# Fitting a helical minibinder to an MmcQ/YjbR family protein

A site that combines aromatic rings with flexible, positively charged side chains poses two chemical problems at once. A binder must cover the rings closely, and it must offer partners to the polar groups it removes from water. The target here, an alphaproteobacterial DNA-binding protein of the MmcQ/YjbR family, presents such a site, built largely from loops.

Target sequence: MITLDDAVAYALGLPDTELSTSYGQPAVKVASNGRAFLYTGHERDTSFGLALDLDTIEMLKETDPDTYWQSAHYEGWPAVLVRYDSPDPERVRTMTERSRDWTAAKPKVRPRKRKA

The starting design is a four-helix minibinder of 78 residues: SMTVAEKVQLAEKKFDEGEYDMEEAAIALLKILVAKGDDDLDIPIGMIANLLGMTDEEVKDLYDDLKKKFEEFKKEVQ

Folding the sequences together gives this model.
Amino acid sequence: MITLDDAVAYALGLPDTELSTSYGQPAVKVASNGRAFLYTGHERDTSFGLALDLDTIEMLKETDPDTYWQSAHYEGWPAVLVRYDSPDPERVRTMTERSRDWTAAKPKVRPRKRKA
Amino acid sequence: SMTVAEKVQLAEKKFDEGEYDMEEAAIALLKILVAKGDDDLDIPIGMIANLLGMTDEEVKDLYDDLKKKFEEFKKEVQ
């Protein structure tokens, strides 16, 4: 088992990370590029969200479908839902580290135009 | 025609390469979701916000602007 609080604490121990929020819930972003990699999904009672490439997501869903899944909203997006009741919390920590690394490889967030 | 996955990847690629700024990328992603006619917008907004490093409020503001501009365009063509 790994709770949202446990996952957030682990993620903040990784390099170049910063606490953030998503809809009033904890999230973690890569500090250097501003991109969130661990966050609350729409299934907050059972799962948190983790940013990953599509190939990794398909591997996780194939090898441990009871832990890693996508709702209809998540289909096609580089994000997977991770259940808190995973029987293998060490693998969840490894995938969280992989998510941070994958996200950190992306370029810095460009400034947006301010709405008038 | 492109799949959802291909459209999302293209929009993010243009953002990463500097062709799109944050606002342009968010608008491209929002158009994918609006075209699907999805009624639950909190989840799509959150997904875009996380992908691009924006707040949910920033993405929601762009969505509201997009709806307004689209309705104005419809009136001009009629």
């Amino acid at each position: 088992m790994i709770t949202l609080d446990d996952a957030v604490a682990y993620a903040l121990g990784l390099p170049d990370t910063e606490l953030s929020t998503s809809y009033g819930q904890p999230a973690v972003k890569v500090a250097s590029n501003g991109r969130a990699f661990l966050y609350t999904g729409h299934e907050r009672d059972t799962s948190f969200g983790l940013a990953l490439d599509l190939d990794t997501i398909e591997m996780l869903k194939e090898t441990d479908p009871d832990t890693y899944w996508q709702s209809a909203h998540y289909e096609g997006w580089p994000a997977v839902l991770v259940r808190y009741d995973s029987p293998d919390p060490e693998r969840v920590r490894t995938m969280t580290e992989r998510s941070r690394d994958w996200t950190a490889a992306k370029p810095k967030v460009r400034p947006r135009k301010r709405k008038a | 025609s492109m799949t959802v996955a291909e459209k999302v990847q293209l929009a993010e690629k243009k953002f990463d390469e500097g062709e799109y700024d944050m606002e342009e990328a968010a608008i491209a992603l929002l158009k994918i979701l609006v075209a699907k006619g999805d009624d639950d917008l909190d989840i799509p907004i959150g997904m875009i916000a996380n992908l691009l490093g924006m707040t949910d409020e920033e993405v929601k503001d762009l969505y509201d602007d997009l709806k307004k501009k689209f309705e104005e365009f419809k009136k001009e063509v009629q």

All structures and binding outcomes here are computational estimates, and none has been measured. Each round makes one or two substitutions in the incumbent, the best binder so far, which is replaced only when a variant is predicted to improve on it.

## 1. Asp42 to Glu

Asp42, in the binder's third helix, grazes target Tyr23. Once it is changed to Glu, the predicted interaction is roughly preserved, and the starting design remains the incumbent. The longer side chain rests against Tyr23, apparently to little effect.

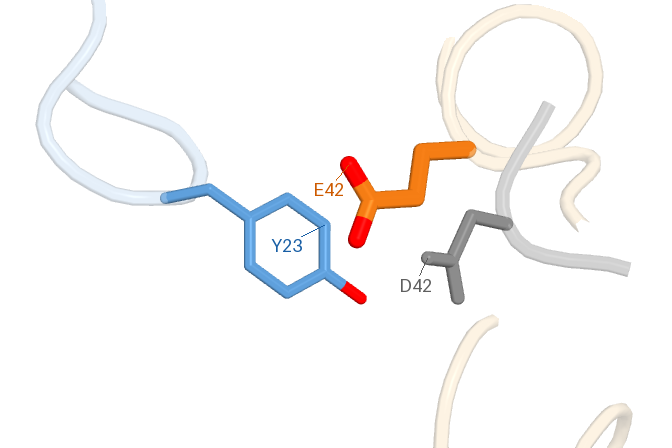
Asp42 to Glu beside target Tyr23, with the old side chain gray, the new one orange and target residues blue. Each close-up shows one of several predicted models, with close polar atoms joined by dashes; only those that persist from model to model count as bonds in the text.

## 2. Phe15 to Tyr

Phe15, in the first helix, lies against target Arg35 and Val109. Once Tyr is in its place, affinity is predicted to be higher, and this variant becomes the incumbent. The ring keeps both contacts and adds a hydrogen bond to the backbone of target Arg110, although binder Met22 leaves Val109. The new hydroxyl probably helps by securing a target loop without sacrificing aromatic packing.

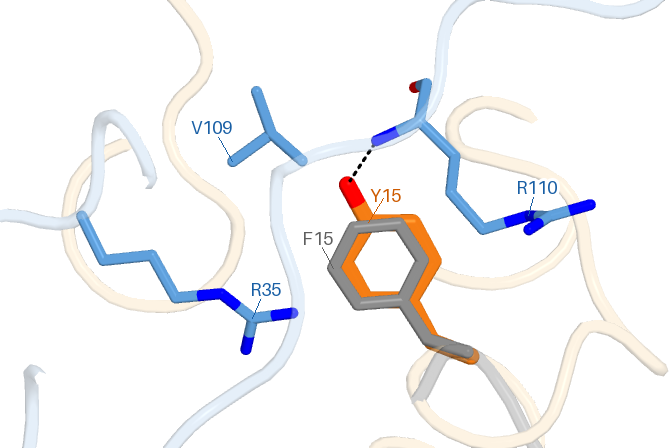
Phe15 to Tyr with target Arg35, Val109 and Arg110.

## 3. Met22 to Gln and Leu52 to Trp

Met22, in the second helix, now touches target Arg110 and Pro111, while Leu52, in the third, brushes target Val109. The double variant is predicted to bind worse and is set aside. Gln22 meets target Val109 and Arg112, Trp52 makes only glancing contact, and binder Glu12 and Asp16 lose their salt bridges to target Arg35. That loss may explain the decline, but neither substitution can be singled out.

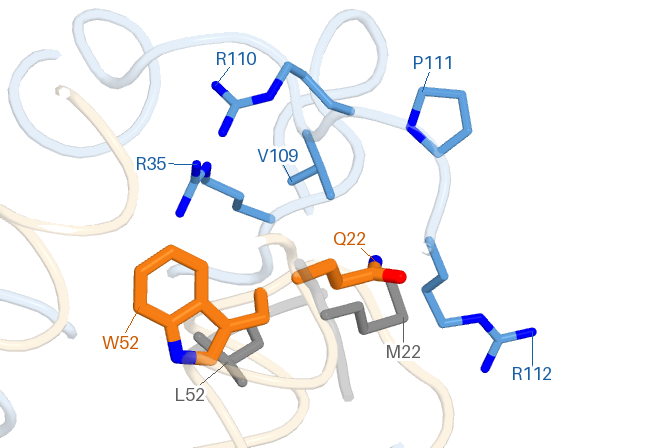
Met22 to Gln and Leu52 to Trp with target Arg35 and Val109 through Arg112.

## 4. Glu58 to Asp

Glu58, in the fourth helix, has no lasting target contact in the incumbent. With Asp there, the binder is expected to rank below the incumbent. Asp58 touches target Arg112 and hydrogen-bonds to its backbone, but the binder shifts, losing both salt bridges to target Arg35 and the contact between its Tyr15 and target Val109. The local gain seems not to repay these losses.

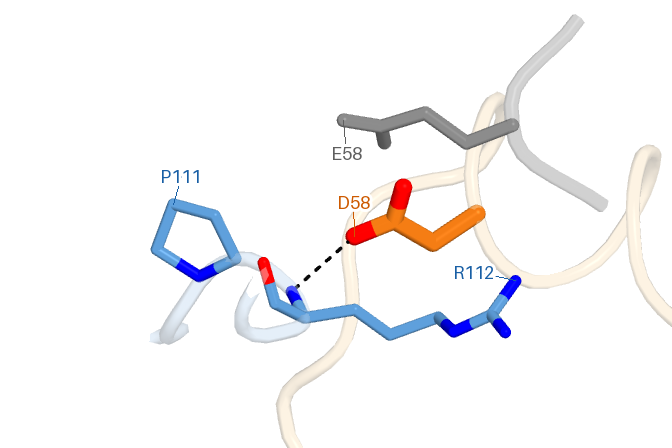
Glu58 to Asp with target Pro111 and Arg112.

## 5. Met47 to Trp

Met47, in the third helix, nestles among target His73, Tyr74 and Trp77. It is changed to Trp, and the computed outcome for binding is a decline. The indole retains Trp77 and reaches target Pro78 but gives up His73 and Tyr74. A flexible thioether plausibly follows this aromatic surface better than a broad, rigid ring can.

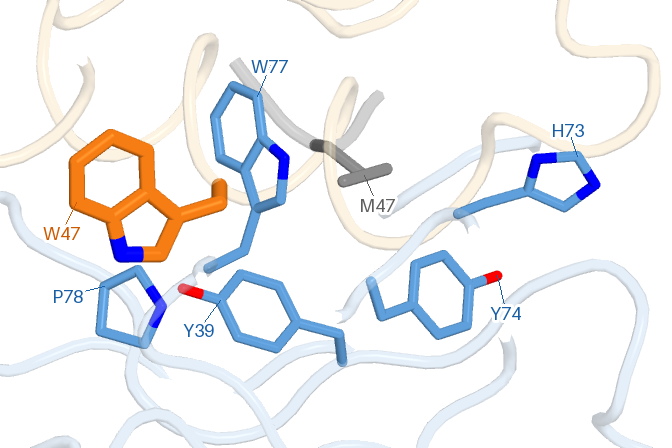
Met47 to Trp with target Tyr39, His73, Tyr74, Trp77 and Pro78.

## 6. Glu12 to Tyr and Pro44 to Ile

Glu12, in the first helix, forms salt bridges with target Arg35 and Lys106, while Pro44, in the third, skims target Tyr23. Once both substitutions are made, the modelled interaction is undermined. Tyr12 touches target Pro78 and hydrogen-bonds to Lys106, Ile44 finds no consistent partner, and binder Asp16 switches from Arg35 to Lys106. Removing a carboxylate from between two cations is a likely cost, though replacing the proline may also contribute.

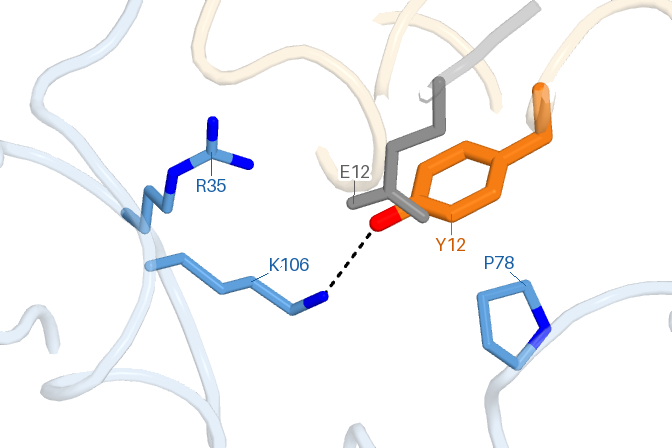
Glu12 to Tyr with target Arg35, Pro78 and Lys106.

## 7. Asp16 to Glu and Gly46 to Met

Asp16, in the first helix, pairs with target Arg35 and touches Pro107. The backbone of Gly46, in the third, hydrogen-bonds to target Tyr23. With both substitutions in the sequence, predicted affinity is essentially unchanged, and neither is kept. Glu16 pairs with target Lys106 instead, binder Glu12 also loses Arg35, and Met46 covers target Ser22, Tyr23 and Tyr39. Added packing may offset the lost polar contacts.

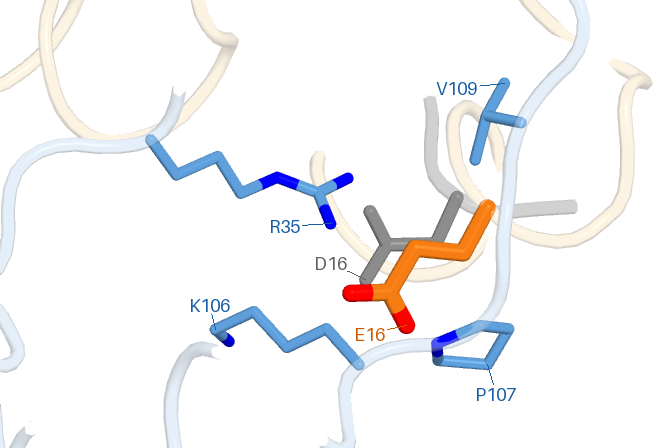
Asp16 to Glu with target Arg35, Lys106, Pro107 and Val109.

## 8. Asp21 to Ile

Asp21, in the loop after the first helix, lies against target Lys113 and hydrogen-bonds to its backbone. The Ile variant is predicted to bind far worse. It cannot be placed reliably on the target, so its contacts are unknown. A branched hydrocarbon cannot accept that hydrogen bond, and it may also disturb the turn into the binder's second helix.

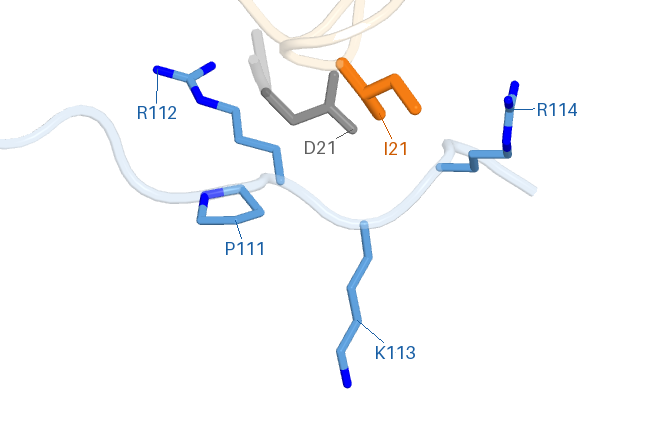
Asp21 to Ile with target Pro111, Arg112, Lys113 and Arg114.

## 9. Asp42 to Glu and Tyr63 to Phe

In the incumbent, the backbone of Asp42 hydrogen-bonds to target Tyr23, while Tyr63, in the fourth helix, has no regular target partner. With both substitutions, the binder is predicted to rank far above the incumbent, and it takes over that role.

Glu42 packs against Tyr23 and hydrogen-bonds to it through its side chain, and Phe63 just reaches the same ring. Binder Ile45 also gains Tyr23, and the backbone of binder Asn50 bonds to target Ser22. A closer fit around Tyr23 probably underlies the gain. Glu42 alone made little difference in the starting design, so Phe63, or a combined effect that may involve Tyr15, appears to matter.

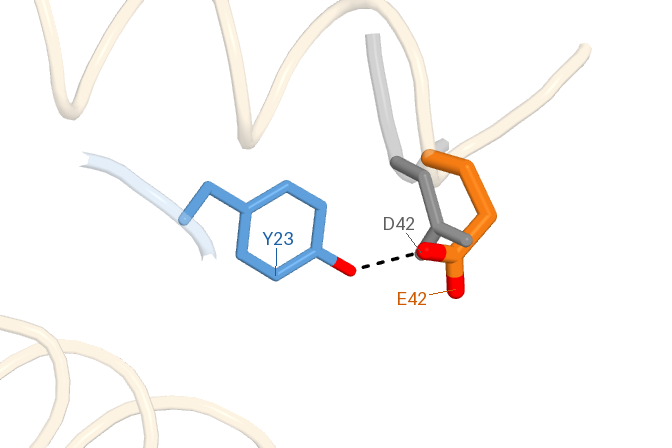
Asp42 to Glu beside target Tyr23.

## 10. Lys31 to Arg

Lys31, in the second helix, makes no sustained contact with the target. It is changed to Arg, and the computed outcome is no appreciable change in binding, so Lys stays. Arg31 also lacks a partner. Elsewhere, binder Tyr15, Asp16 and Asp21 lose hydrogen bonds to the target's basic loop while binder Glu23 gains contacts there, perhaps an even exchange.

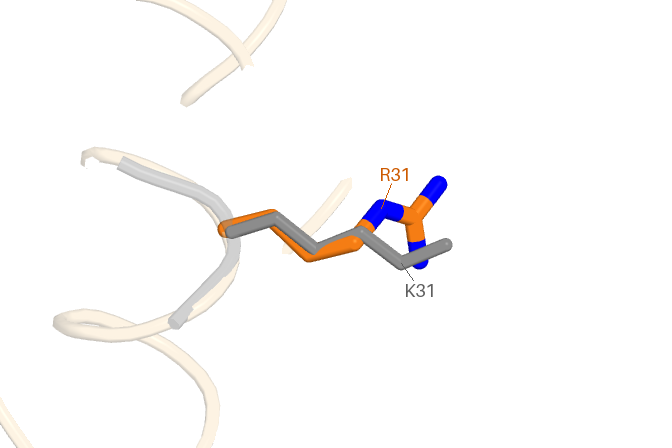
Lys31 to Arg, with no target residue near enough to be drawn.

## 11. Asp16 to Trp and Asn50 to Trp

Asp16 engages target Arg35, Pro107 and Arg110. Asn50, in the third helix, hydrogen-bonds to target Ser22 and leans on Tyr39. Once both become Trp, the predicted interaction is severely undermined. Trp16 keeps only Pro107. Trp50 spreads across a patch including target Ala36, Tyr39 and Tyr74, but the binder moves and its Tyr15 leaves target Arg35 and Val109. The added bulk probably displaces the established interface, though each substitution's share is unresolved.

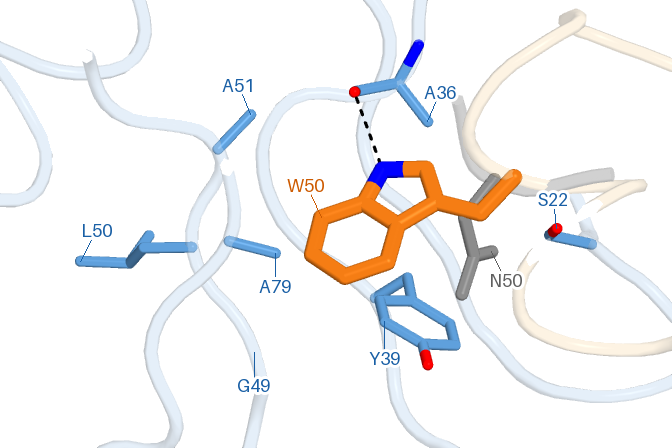
Asn50 to Trp with target residues including Ser22, Ala36, Tyr39 and Ala79.

## 12. Glu42 to Asp and Asn50 to Arg

Glu42 holds target Tyr23, and Asn50 sits against target Ser22 and Tyr39. Once Asp and Arg replace them, affinity is expected to be far lower. Asp42 keeps the same kinds of contact with Tyr23, whereas Arg50 retains Tyr39 but loses the bonds to Ser22. This suggests that a compact amide suits position 50, although the reversal at 42 could also undo part of the gain from round 9.

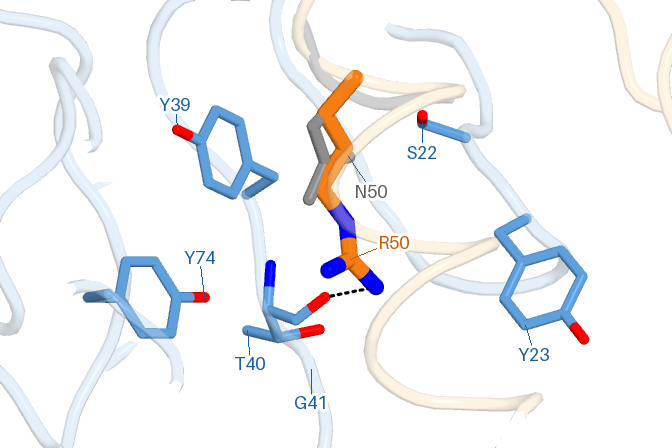
Asn50 to Arg with target residues including Ser22, Tyr23, Tyr39 and Tyr74.

## 13. Met22 to Asp and Leu51 to Asp

Met22 touches target Arg110, and Leu51, in the third helix, covers target Trp77 and Pro78. The variant with both aspartates is predicted to bind far worse. Asp22 gains a salt bridge to target Arg112, but Asp51 loses Pro78 and binder Glu12 loses both its ionic partners. Stripping water from a carboxylate beside Trp77 is a plausible penalty, though the pair does not isolate it.

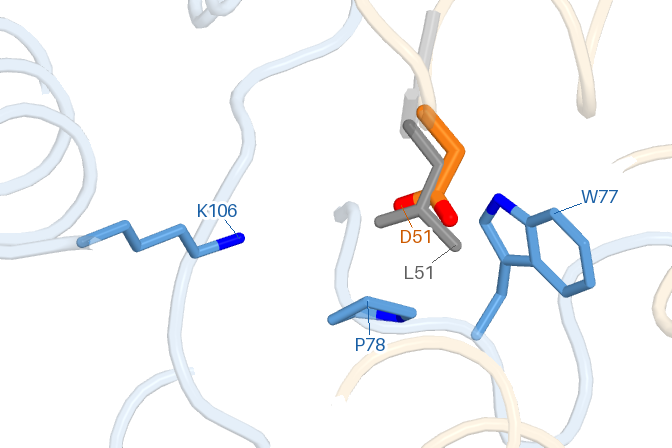
Leu51 to Asp with target Trp77, Pro78 and Lys106.

## 14. Met54 to Gly

Met54, in the loop after the third helix, lightly touches target Thr21, Ser22 and Lys29. With Gly there, the binder ranks below the incumbent in predicted binding. Gly54 makes similarly faint contacts with target Lys29, Gly34 and Val109, so the contacts do not explain the decline. Extra loop flexibility is one possibility.

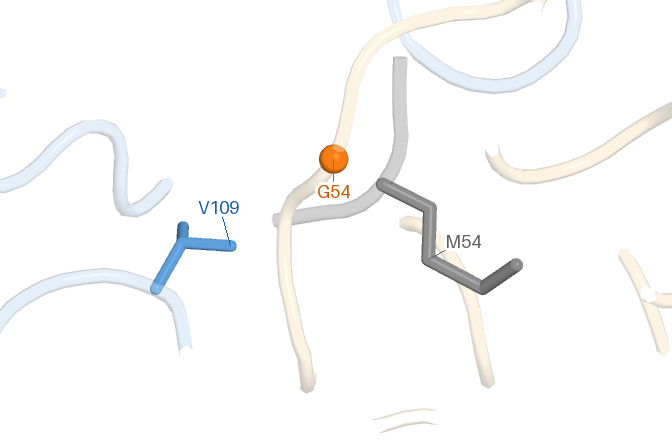
Met54 to Gly near target Val109.

## 15. Tyr15 to Gln and Gly18 to Glu

Tyr15 lies against target Arg35, Val109 and Arg110 and hydrogen-bonds with the last. In the following loop, the backbone of Gly18 bonds to target Lys113. Both are changed, and the computed outcome for binding is a steep decline. No dependable model of the complex emerges. Loss of the aromatic ring, loss of glycine's freedom in the turn, or both could be responsible.

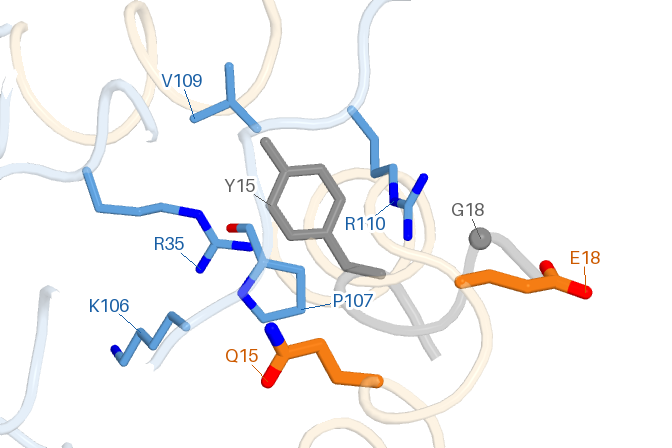
Tyr15 to Gln and Gly18 to Glu, laid onto the incumbent's pose, with target Arg35, Lys106, Pro107, Val109 and Arg110.

## 16. Gly53 to Glu

Gly53, just beyond the third helix, is in marginal contact with target Lys29, Gly34 and Val109. Once it becomes Glu, the modelled interaction is greatly weakened. Glu53 presses against target Gly34 and Arg35, while binder Tyr15 loses Arg35 and its hydrogen bonds with target Arg110. Although its charge suits the neighbourhood, the side chain probably crowds the site or strains the binder's loop.

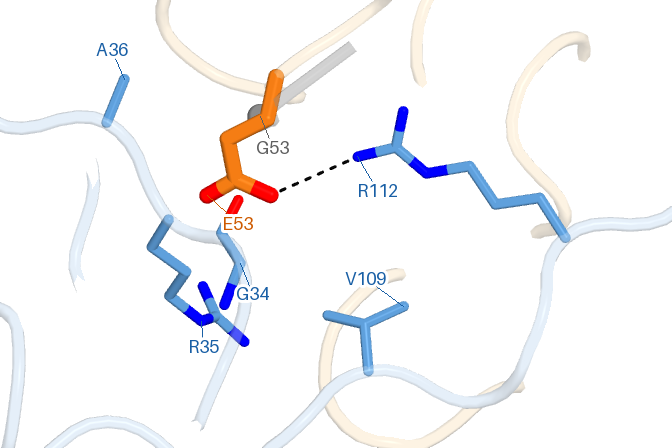
Gly53 to Glu with target Gly34, Arg35, Ala36, Val109 and Arg112.

## What the target asks of a binder

The best design comes from round 9. It carries Phe15 to Tyr, Asp42 to Glu and Tyr63 to Phe, has a confidently modelled interface, and is predicted to bind far better than the starting design.

Final sequence: SMTVAEKVQLAEKKYDEGEYDMEEAAIALLKILVAKGDDDLEIPIGMIANLLGMTDEEVKDLFDDLKKKFEEFKKEVQ

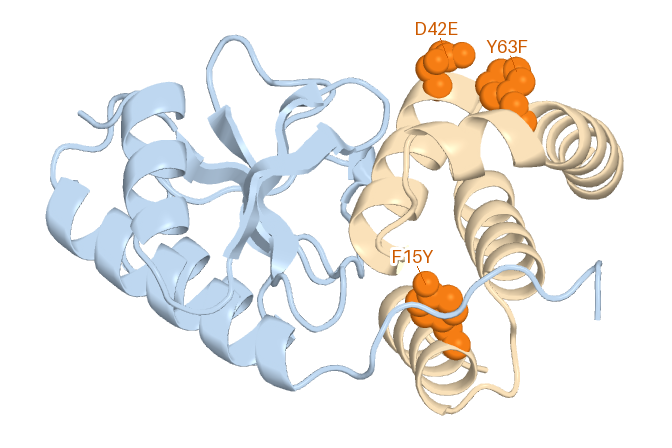
The final complex, with the target pale blue, the binder pale orange and side chains that differ from the start as orange spheres.

Toward the target's basic residues, the predictions favor a hydrogen-bonding aromatic supported by acids. Binder Tyr15 spans target Arg35, Val109 and Arg110. Binder Glu12 pairs with target Arg35 and Lys106, binder Asp16 shares Arg35, and binder Asp21 holds the backbone of target Lys113.

Around target Trp77, they favor aliphatic side chains, with binder Met47 and Leu51 joined by the untested Val8, Leu29 and Leu33. Around target Ser22 and Tyr23, they favor binder Glu42 together with Phe63, and a small polar residue, Asn, at position 50.

The predictions disfavor Trp at binder position 47, Ile at 21, Asp at 58 and the tested changes to Gly53 and Met54. Less certainly, because these came in pairs, they disfavor neutralizing position 12, removing the ring at 15, bulky residues at 16 or 50, and an acid at 51. Above all, they favor keeping all three patches engaged together, since new contacts at one seldom compensate for losses at another.